# Mutations at the interface of a nanobody and a bacterial response regulator

The target was a bacterial two-component system response regulator, possibly a single domain of it: MNPKIMIVDDDQKLCDLYRAVFTAQGYKVCVAQNGEEALTKVTEEKPDLVLLDIMMPNIHGLHILDIMKATPEVSNTKIIMLTALSDEQTKEKAMAYGATDFIVKSETTMGEVLERVQKALTRG

The starting binder was a nanobody (VHH): QVQLQESGGGLVQAGGSLRLSCKASGITLSKIINTWYRQAPGKERELVALIFNERMRYTVDSVKGRFTISRDNVQNTVYLEMNNLKPEDTAVYYCNARDARRGLSYWGQGTQVTVSS

Computed backbone of the complex, before any changes:
Amino acid sequence: MNPKIMIVDDDQKLCDLYRAVFTAQGYKVCVAQNGEEALTKVTEEKPDLVLLDIMMPNIHGLHILDIMKATPEVSNTKIIMLTALSDEQTKEKAMAYGATDFIVKSETTMGEVLERVQKALTRG
Amino acid sequence: QVQLQESGGGLVQAGGSLRLSCKASGITLSKIINTWYRQAPGKERELVALIFNERMRYTVDSVKGRFTISRDNVQNTVYLEMNNLKPEDTAVYYCNARDARRGLSYWGQGTQVTVSS
Repeated sequence: MNPKIMIVDDDQKLCDLYRAVFTAQGYKVCVAQNGEEALTKVTEEKPDLVLLDIMMPNIHGLHILDIMKATPEVSNTKIIMLTALSDEQTKEKAMAYGATDFIVKSETTMGEVLERVQKALTRG
Repeated sequence: QVQLQESGGGLVQAGGSLRLSCKASGITLSKIINTWYRQAPGKERELVALIFNERMRYTVDSVKGRFTISRDNVQNTVYLEMNNLKPEDTAVYYCNARDARRGLSYWGQGTQVTVSS
């Protein structure tokens, strides 16, 4: 089983790092560097899980989360927020919109991110 | 040359309705993200609604249940149906179309909506 992970972040170096790490773990990986690209690609690529940054130009990641959960053909896609934002209000909103998990980049090692992704994919 | 032309704005009493239109030429809206933004005096431009296709439509919480976005692919036109308007909906409304492949964003000139109490 080779689950597909979509990484949504406007930081190219971070996307390259996650692509390398998740590919080495046996995942299929696709990348989007803005919200519009993510919305387009999610319907084409049908990823099993999306790692979604919040702070992006034009369309904020919380809106992307809300849009995906409101869209029937992708509403079952698991979405983990992976972001520099750490405030409780933002986390509460993301969880209320249907995020599977909320990860603060500065507080979480790569190994912890991999573990949380694996848990999300196995819990259904 | 890409052009987006908004229309349908105006002055309306609180509780009233308006239908905004954004007709495009030079770009086909059915394959790209189309968005309505608004900007009230002294405030930053904010997202109001988005459509990618008939199954991916979105309105922000502040207008959910009152505003509906739609698109007519034959007419190449995006609509924003605005019901139960409130004074706080007063703003210039802008249509946006984003060609993600080229990284280009196209904006209309805006249409004024004024809601009086």

The target site combined acidic residues (Glu36, Glu37, Glu44, Asp66, Glu73) with hydrophobic ones (Leu39, Ile59, Ile67) and polar neighbours such as Thr40, His63 and Thr71. The nanobody engaged it largely through CDR2, supported by CDR1, CDR3 and the framework. Numbering is sequential along each chain and follows no antibody scheme. All structures and outcomes were computed predictions rather than measurements. Each mutant was built on, and compared with, the working design, the best obtained up to that point.

## Mutations to Leu33, Arg56 and Glu58

The first mutant had leucine in place of Ile33, arginine in place of Met56 and glutamate in place of Tyr58. In CDR1, Ile33 had touched target Glu36 and Leu39. In CDR2, Met56 had covered target Leu39, Ile67 and Thr71, while Tyr58 had met Ile67 and hydrogen-bonded to His63 and Asp66.

Predicted affinity decreased, and no reliable pose emerged. Charges probably suited the hydrophobic patch poorly, and glutamate may have repelled target Asp66.

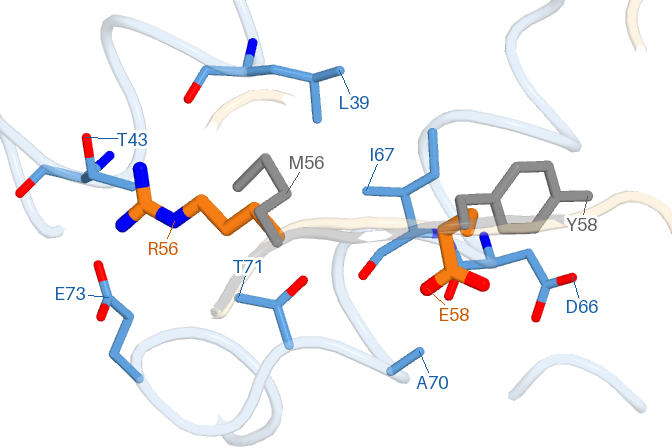
Arginine in place of Met56 and glutamate in place of Tyr58, overlaid on the earlier pose, with old side chains gray, new ones orange and target residues, including Leu39, Asp66 and Ile67, blue. Dashes in these pictures mark polar contacts in a single prediction; some don't hold up in repeat predictions, and the text doesn't count them.

## Mutations to Glu52 and Lys98

Glutamate was put in place of Phe52 (CDR2), which had grazed target Thr40 and Thr43, and lysine in place of Arg98 (CDR3), which had formed a salt bridge with target Glu36. Predicted affinity decreased. The complex was uncertain, but an added carboxylate plausibly disfavoured this acidic surface.

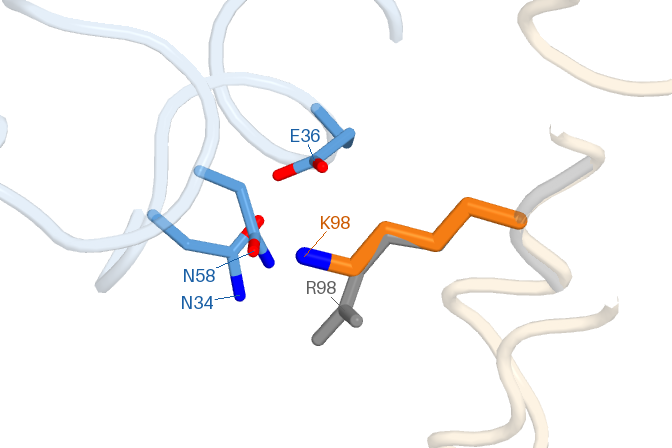
Lysine in place of Arg98, overlaid on the earlier pose near target Glu36.

## Mutations to Ile52, Arg58 and Gly98

This mutant carried isoleucine in place of Phe52, arginine in place of Tyr58 and glycine in place of Arg98, altering residues beside target Thr40, Asp66 and Glu36, respectively. The result was a decrease in predicted affinity. Without a dependable pose, the cause remained unresolved.

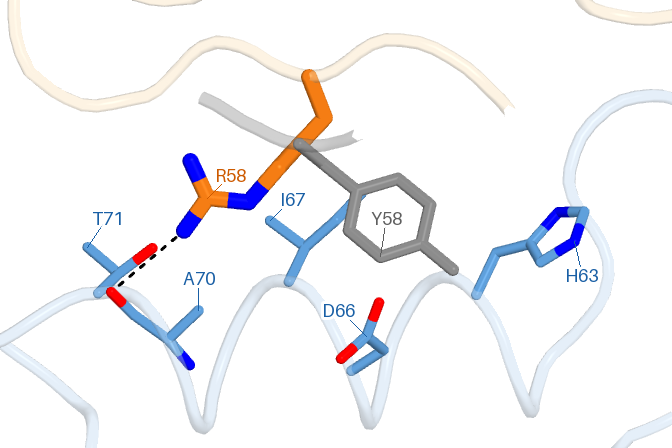
Arginine in place of Tyr58, near target His63, Asp66 and Ile67.

## Mutations to Leu33 and Leu52

Leucine was introduced in place of both Ile33, which had rested against target Glu36 and Leu39, and Phe52, which had skimmed target Thr40 and Thr43. Predicted affinity increased, and this became the working design.

Leu33 retained contact with target Glu36, and Leu52 stayed peripheral. In the framework, Tyr37 gained a hydrogen bond to target Glu36 and contact with Asn58, and Val60 reached target His63, although Arg98 lost its salt bridge. The leucines together may have let the framework settle closer.

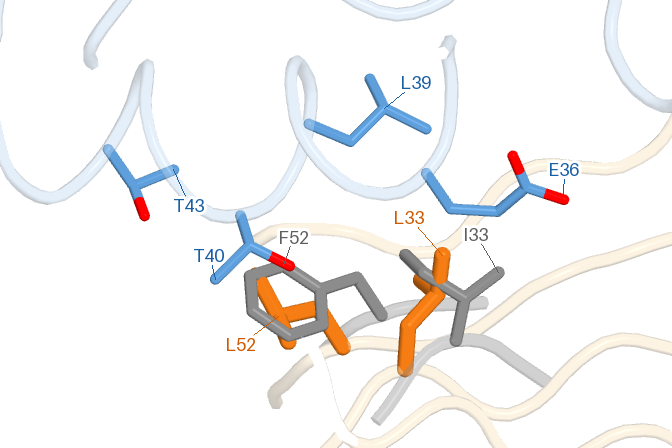
Leucine in place of Ile33 and Phe52, near target Glu36, Leu39 and Thr40.

## Mutations to Ile33, Gly55 and Trp58

Isoleucine went in place of Leu33, glycine in place of Arg55 and tryptophan in place of Tyr58. The old residues had, respectively, touched target Glu36, formed a salt bridge with Glu73 and hydrogen-bonded to Asp66. Predicted affinity decreased.

Trp58 kept the hydrogen bond, but the salt bridge vanished, the pose shifted and the new framework contacts were lost. Arg55 may have helped orient CDR2.

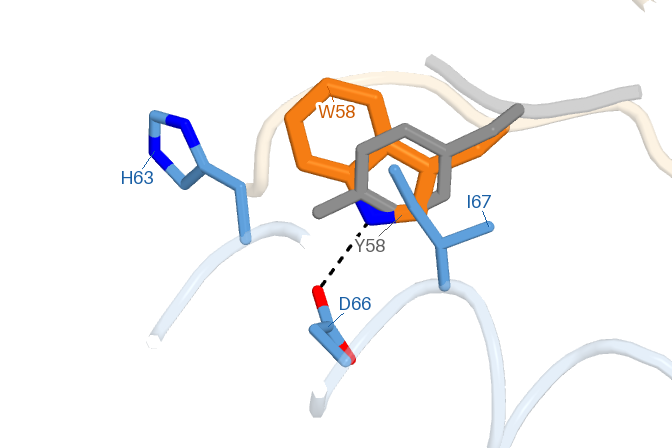
Tryptophan in place of Tyr58, near target His63, Asp66 and Ile67.

## Mutations to Tyr33, Val98 and Gln100

Tyrosine in place of Leu33 and valine in place of Arg98 changed two neighbours of target Glu36, while glutamine in place of Ala100 changed a CDR3 contact with target Thr40. Predicted affinity decreased sharply. The binder could not be placed reliably, possibly because positions 33 and 100 had become too bulky.

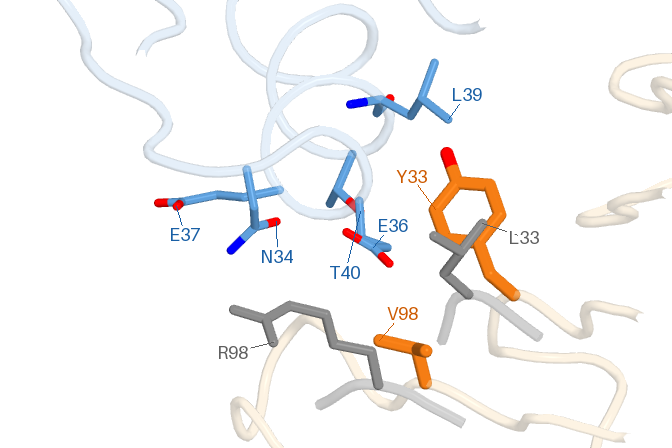
Tyrosine in place of Leu33 and valine in place of Arg98, near target Glu36.

## Mutations to Pro50, Phe58 and Tyr98

Proline in place of Leu50, a CDR2 contact with target Leu39 and Ile67, accompanied phenylalanine in place of Tyr58 and tyrosine in place of Arg98, the partners of target Asp66 and Glu36. Predicted affinity decreased, with no trustworthy pose. Proline may have distorted the backbone, and phenylalanine lacked the hydrogen-bonding hydroxyl.

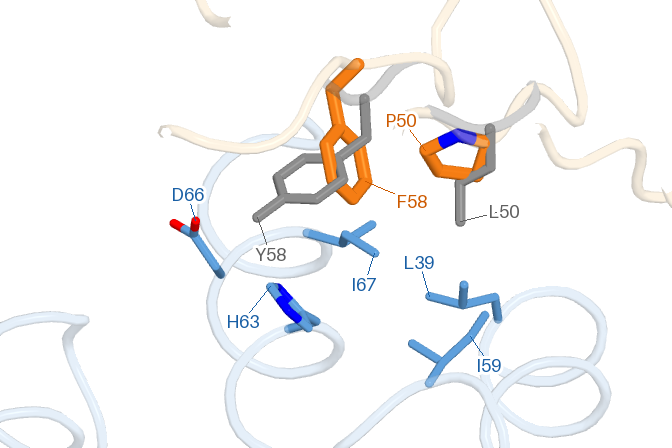
Phenylalanine in place of Tyr58 and proline in place of Leu50, overlaid on the earlier pose near target Asp66 and Ile67.

## Mutations to Asn33, Ile50 and Thr58

Asparagine stood in place of Leu33, isoleucine in place of Leu50 and threonine in place of Tyr58. Together, the old residues had covered target Glu36, Leu39, Asp66 and Ile67. A large decrease in predicted affinity followed. The geometry was uncertain, but threonine was probably too short to replace the ring.

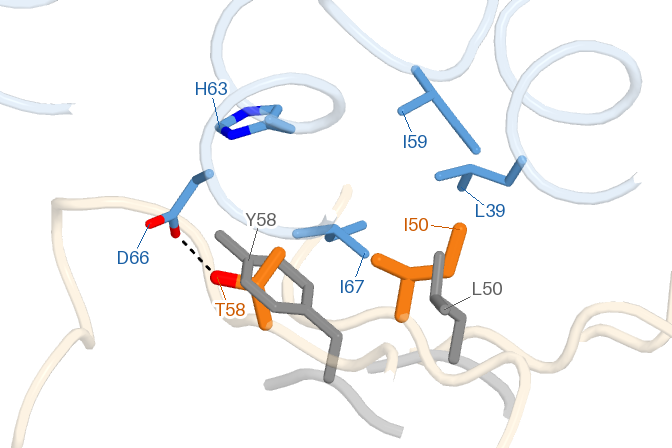
Threonine in place of Tyr58 and isoleucine in place of Leu50, near target Ile59 and Ile67.

## Mutations to Tyr33 and Arg58

Tyrosine in place of Leu33, beside target Glu36, was paired with arginine in place of Tyr58, which had lain against target Asp66 and Ile67. Predicted affinity decreased greatly, and no convincing complex formed. Any attraction between arginine and target Asp66 apparently failed to offset the changes in shape.

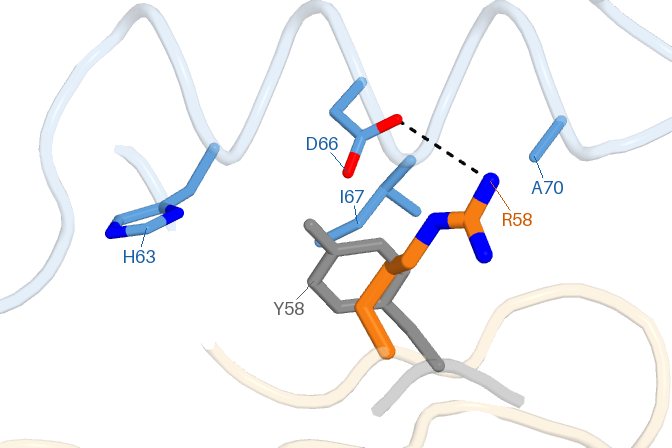
Arginine in place of Tyr58, near target Asp66 and Ile67.

## Mutations to His58 and Tyr98

Histidine was put in place of Tyr58, which had hydrogen-bonded to target Asp66, and tyrosine in place of Arg98, which had leaned on target Glu36. Predicted affinity increased greatly, and both mutations were carried forward.

His58 lay against target Asp66 and Ile67 without the hydrogen bond, while Tyr98 spanned target Glu36 and Glu37. Leu33 took over contact with target Leu39 from Leu50, and binder Tyr37 lost its hydrogen bond. Broader CDR3 packing may have helped, although the contacts scarcely explained so large a gain.

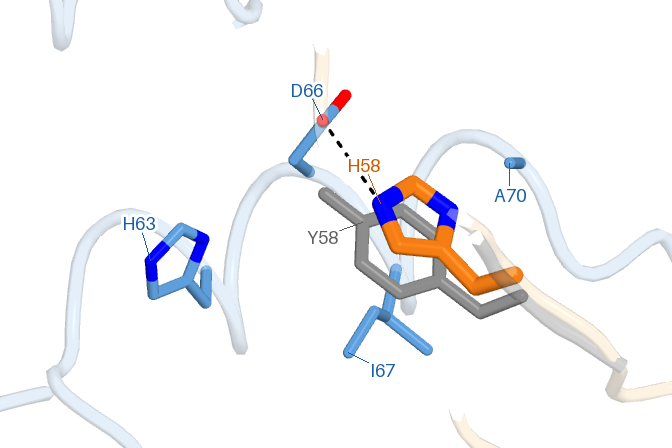
Histidine in place of Tyr58, near target His63, Asp66 and Ile67.

## Mutations to Glu52, Lys55 and Ile58

CDR2 received glutamate in place of Leu52, lysine in place of Arg55 and isoleucine in place of His58. These had, respectively, brushed target Leu39 and Thr40, paired with Glu73, and touched Asp66 and Ile67. Predicted affinity decreased steeply, leaving no credible pose. The added acid and the lost ring were both plausible causes.

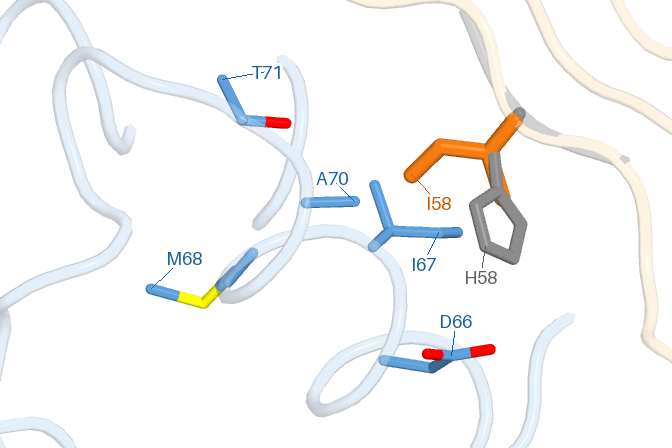
Isoleucine in place of His58, overlaid on the earlier pose near target Asp66 and Ile67.

## Mutations to Gln50 and Gly100

Glutamine in place of Leu50 and glycine in place of Ala100 altered contacts with target Ile67 and Thr40, respectively. There was a large decrease in predicted affinity. The binding mode was unresolved, but both mutations probably removed useful nonpolar surface.

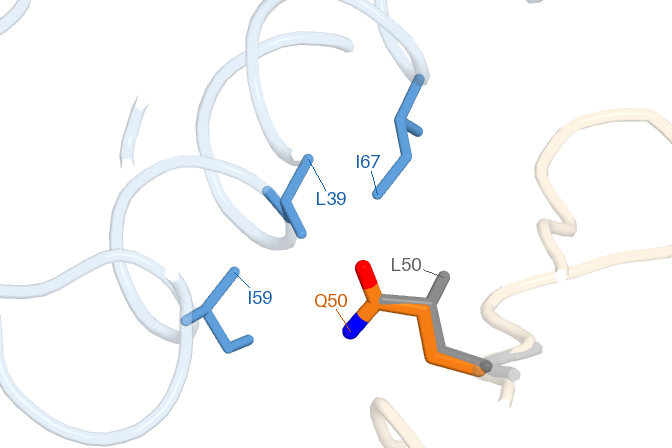
Glutamine in place of Leu50, near target Leu39, Ile59 and Ile67.

## Mutations to Ala55 and Ser56

Alanine went in place of Arg55, the partner of target Glu73, and serine in place of Met56, which had covered target Leu39, Ile67 and Thr71. Predicted affinity decreased markedly, and the placement became unreliable. The short side chains presumably supplied neither the salt bridge nor the hydrophobic cover.

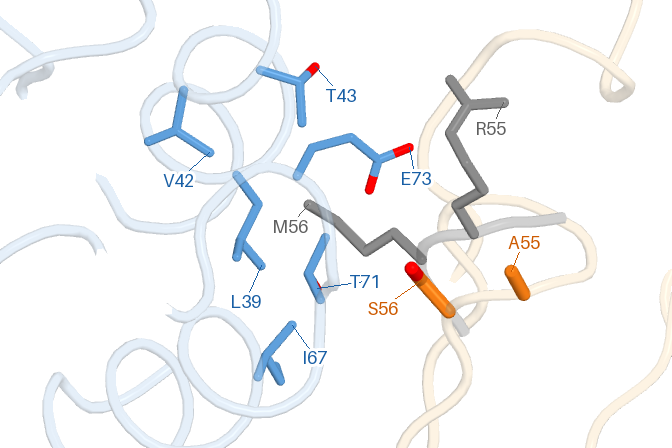
Serine in place of Met56 and alanine in place of Arg55, near target Ile67 and Glu73.

## Mutations to Asp98 and Thr100

CDR3 received aspartate in place of Tyr98, which had spanned target Glu36 and Glu37, and threonine in place of Ala100, beside target Thr40. Predicted affinity decreased sharply.

Thr100 hydrogen-bonded to target Thr40, and binder Arg101 gained a salt bridge with target Glu44. However, Asp98 sat close to target Glu36, and their repulsion may have outweighed these gains.

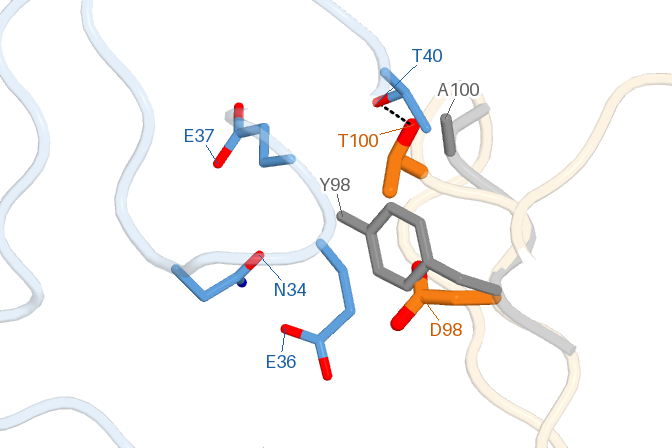
Aspartate in place of Tyr98 and threonine in place of Ala100, near target Glu36 and Thr40.

## Mutations to Pro55 and Leu98

Proline in place of Arg55, which had paired with target Glu73, came with leucine in place of Tyr98, the neighbour of target Glu36 and Glu37. The pair greatly decreased predicted affinity.

Leu98 preserved both contacts, but the salt bridge disappeared, His58 left target Asp66, and framework Asp61 lost its hydrogen bond to target Tyr97. This pattern suggested a disturbance around CDR2.

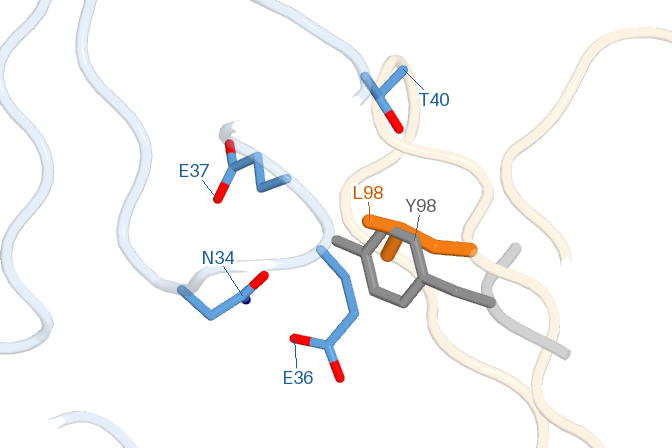
Leucine in place of Tyr98, near target Glu36 and Glu37.

## Mutations to Ile50, Tyr58 and Asn98

This mutant had isoleucine in place of Leu50, tyrosine in place of His58 and asparagine in place of Tyr98. Leu50 had touched target Ile67, His58 target Asp66 and Ile67, and Tyr98 target Glu36 and Glu37. Predicted affinity increased, and all three mutations entered the working design.

Ile50 met target Ile59, Tyr58 hydrogen-bonded to target His63 and Asp66, and Asn98 rested on target Glu36. The restored hydrogen bonds probably contributed, although their effect was not isolated.

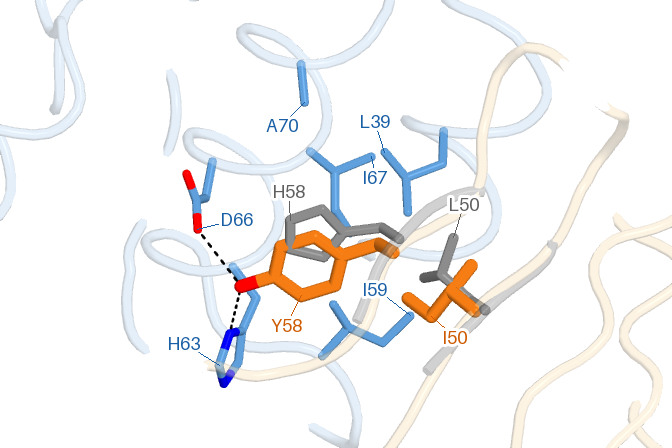
Tyrosine in place of His58 and isoleucine in place of Leu50, near target Ile59, His63 and Asp66.

## Mutations to Arg98 and Gly100

Arginine was put in place of Asn98, beside target Glu36, and glycine in place of Ala100, beside target Thr40. Predicted affinity decreased steeply.

Arg98 formed a salt bridge with target Glu36, and the Gly100 backbone hydrogen-bonded to target Asn34. However, Val60 and Asp61 lost their contacts with target His63 and Tyr97, suggesting that local gains came at the framework's expense.

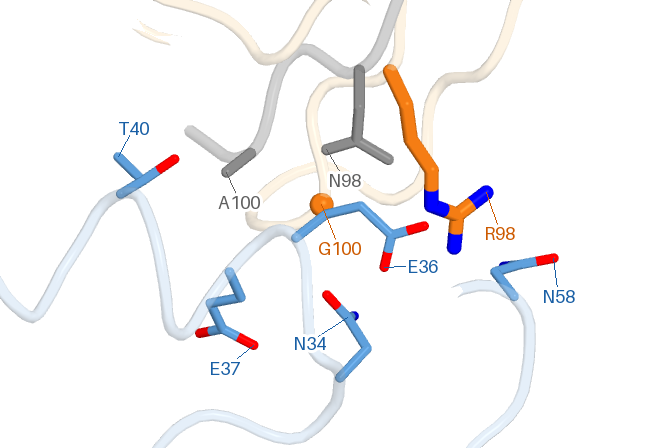
Arginine in place of Asn98 and glycine in place of Ala100, near target Asn34 and Glu36.

## Mutations to Phe33 and Phe52

Phenylalanine was introduced in place of both Leu33, which had touched target Glu36 and Leu39, and Leu52, which had grazed target Leu39 and Thr40. A large decrease in predicted affinity resulted. Phe33 contacted target Leu39 and Thr40 but not Glu36, and Phe52 found no stable partner. Two rings may have crowded this region.

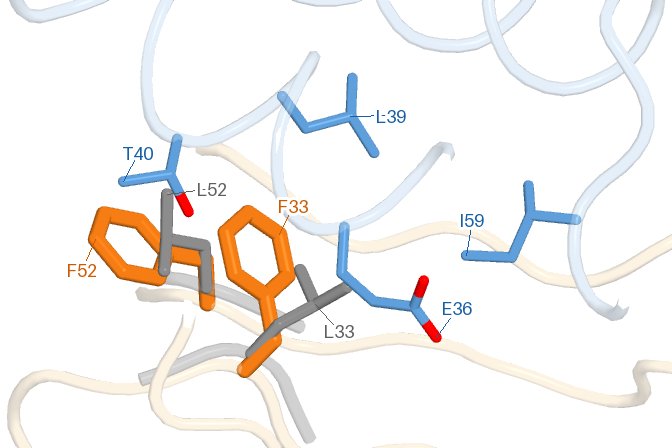
Phenylalanine in place of Leu33 and Leu52, near target Glu36, Leu39 and Thr40.

## The final design and the preferences of the site

The best design overall carried leucine in place of Ile33 and Phe52, isoleucine in place of Leu50 and asparagine in place of Arg98. Its interface was confidently modelled, and its predicted affinity was far above that of the start.

Its sequence was: QVQLQESGGGLVQAGGSLRLSCKASGITLSKILNTWYRQAPGKERELVAIILNERMRYTVDSVKGRFTISRDNVQNTVYLEMNNLKPEDTAVYYCNANDARRGLSYWGQGTQVTVSS

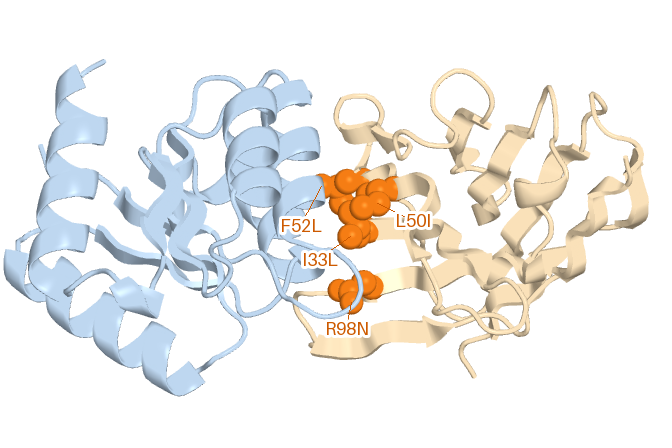
The final complex, with the target pale blue, the binder pale orange and side chains differing from the start as orange spheres.

Because mutations always came in groups, preferences at single positions remained inferences. The predictions favoured an interface centred on CDR2: an aliphatic residue at 50 and methionine at 56 against the hydrophobic patch, arginine at 55 opposite target Glu73, and tyrosine or histidine at 58 over target Asp66 and Ile67. Around this core, they favoured leucine at 33 and 52, neutral asparagine or tyrosine at 98, alanine at 100, and preserved framework contacts with target Asn58, His63 and Tyr97.

They disfavoured combinations that placed acids at 52 or 98, aromatic rings at 33, proline in CDR2 or glycine in CDR3, or that removed Arg55, Met56 or the ring at 58. Despite the acidity of the site, an extra salt bridge did not ensure higher predicted affinity.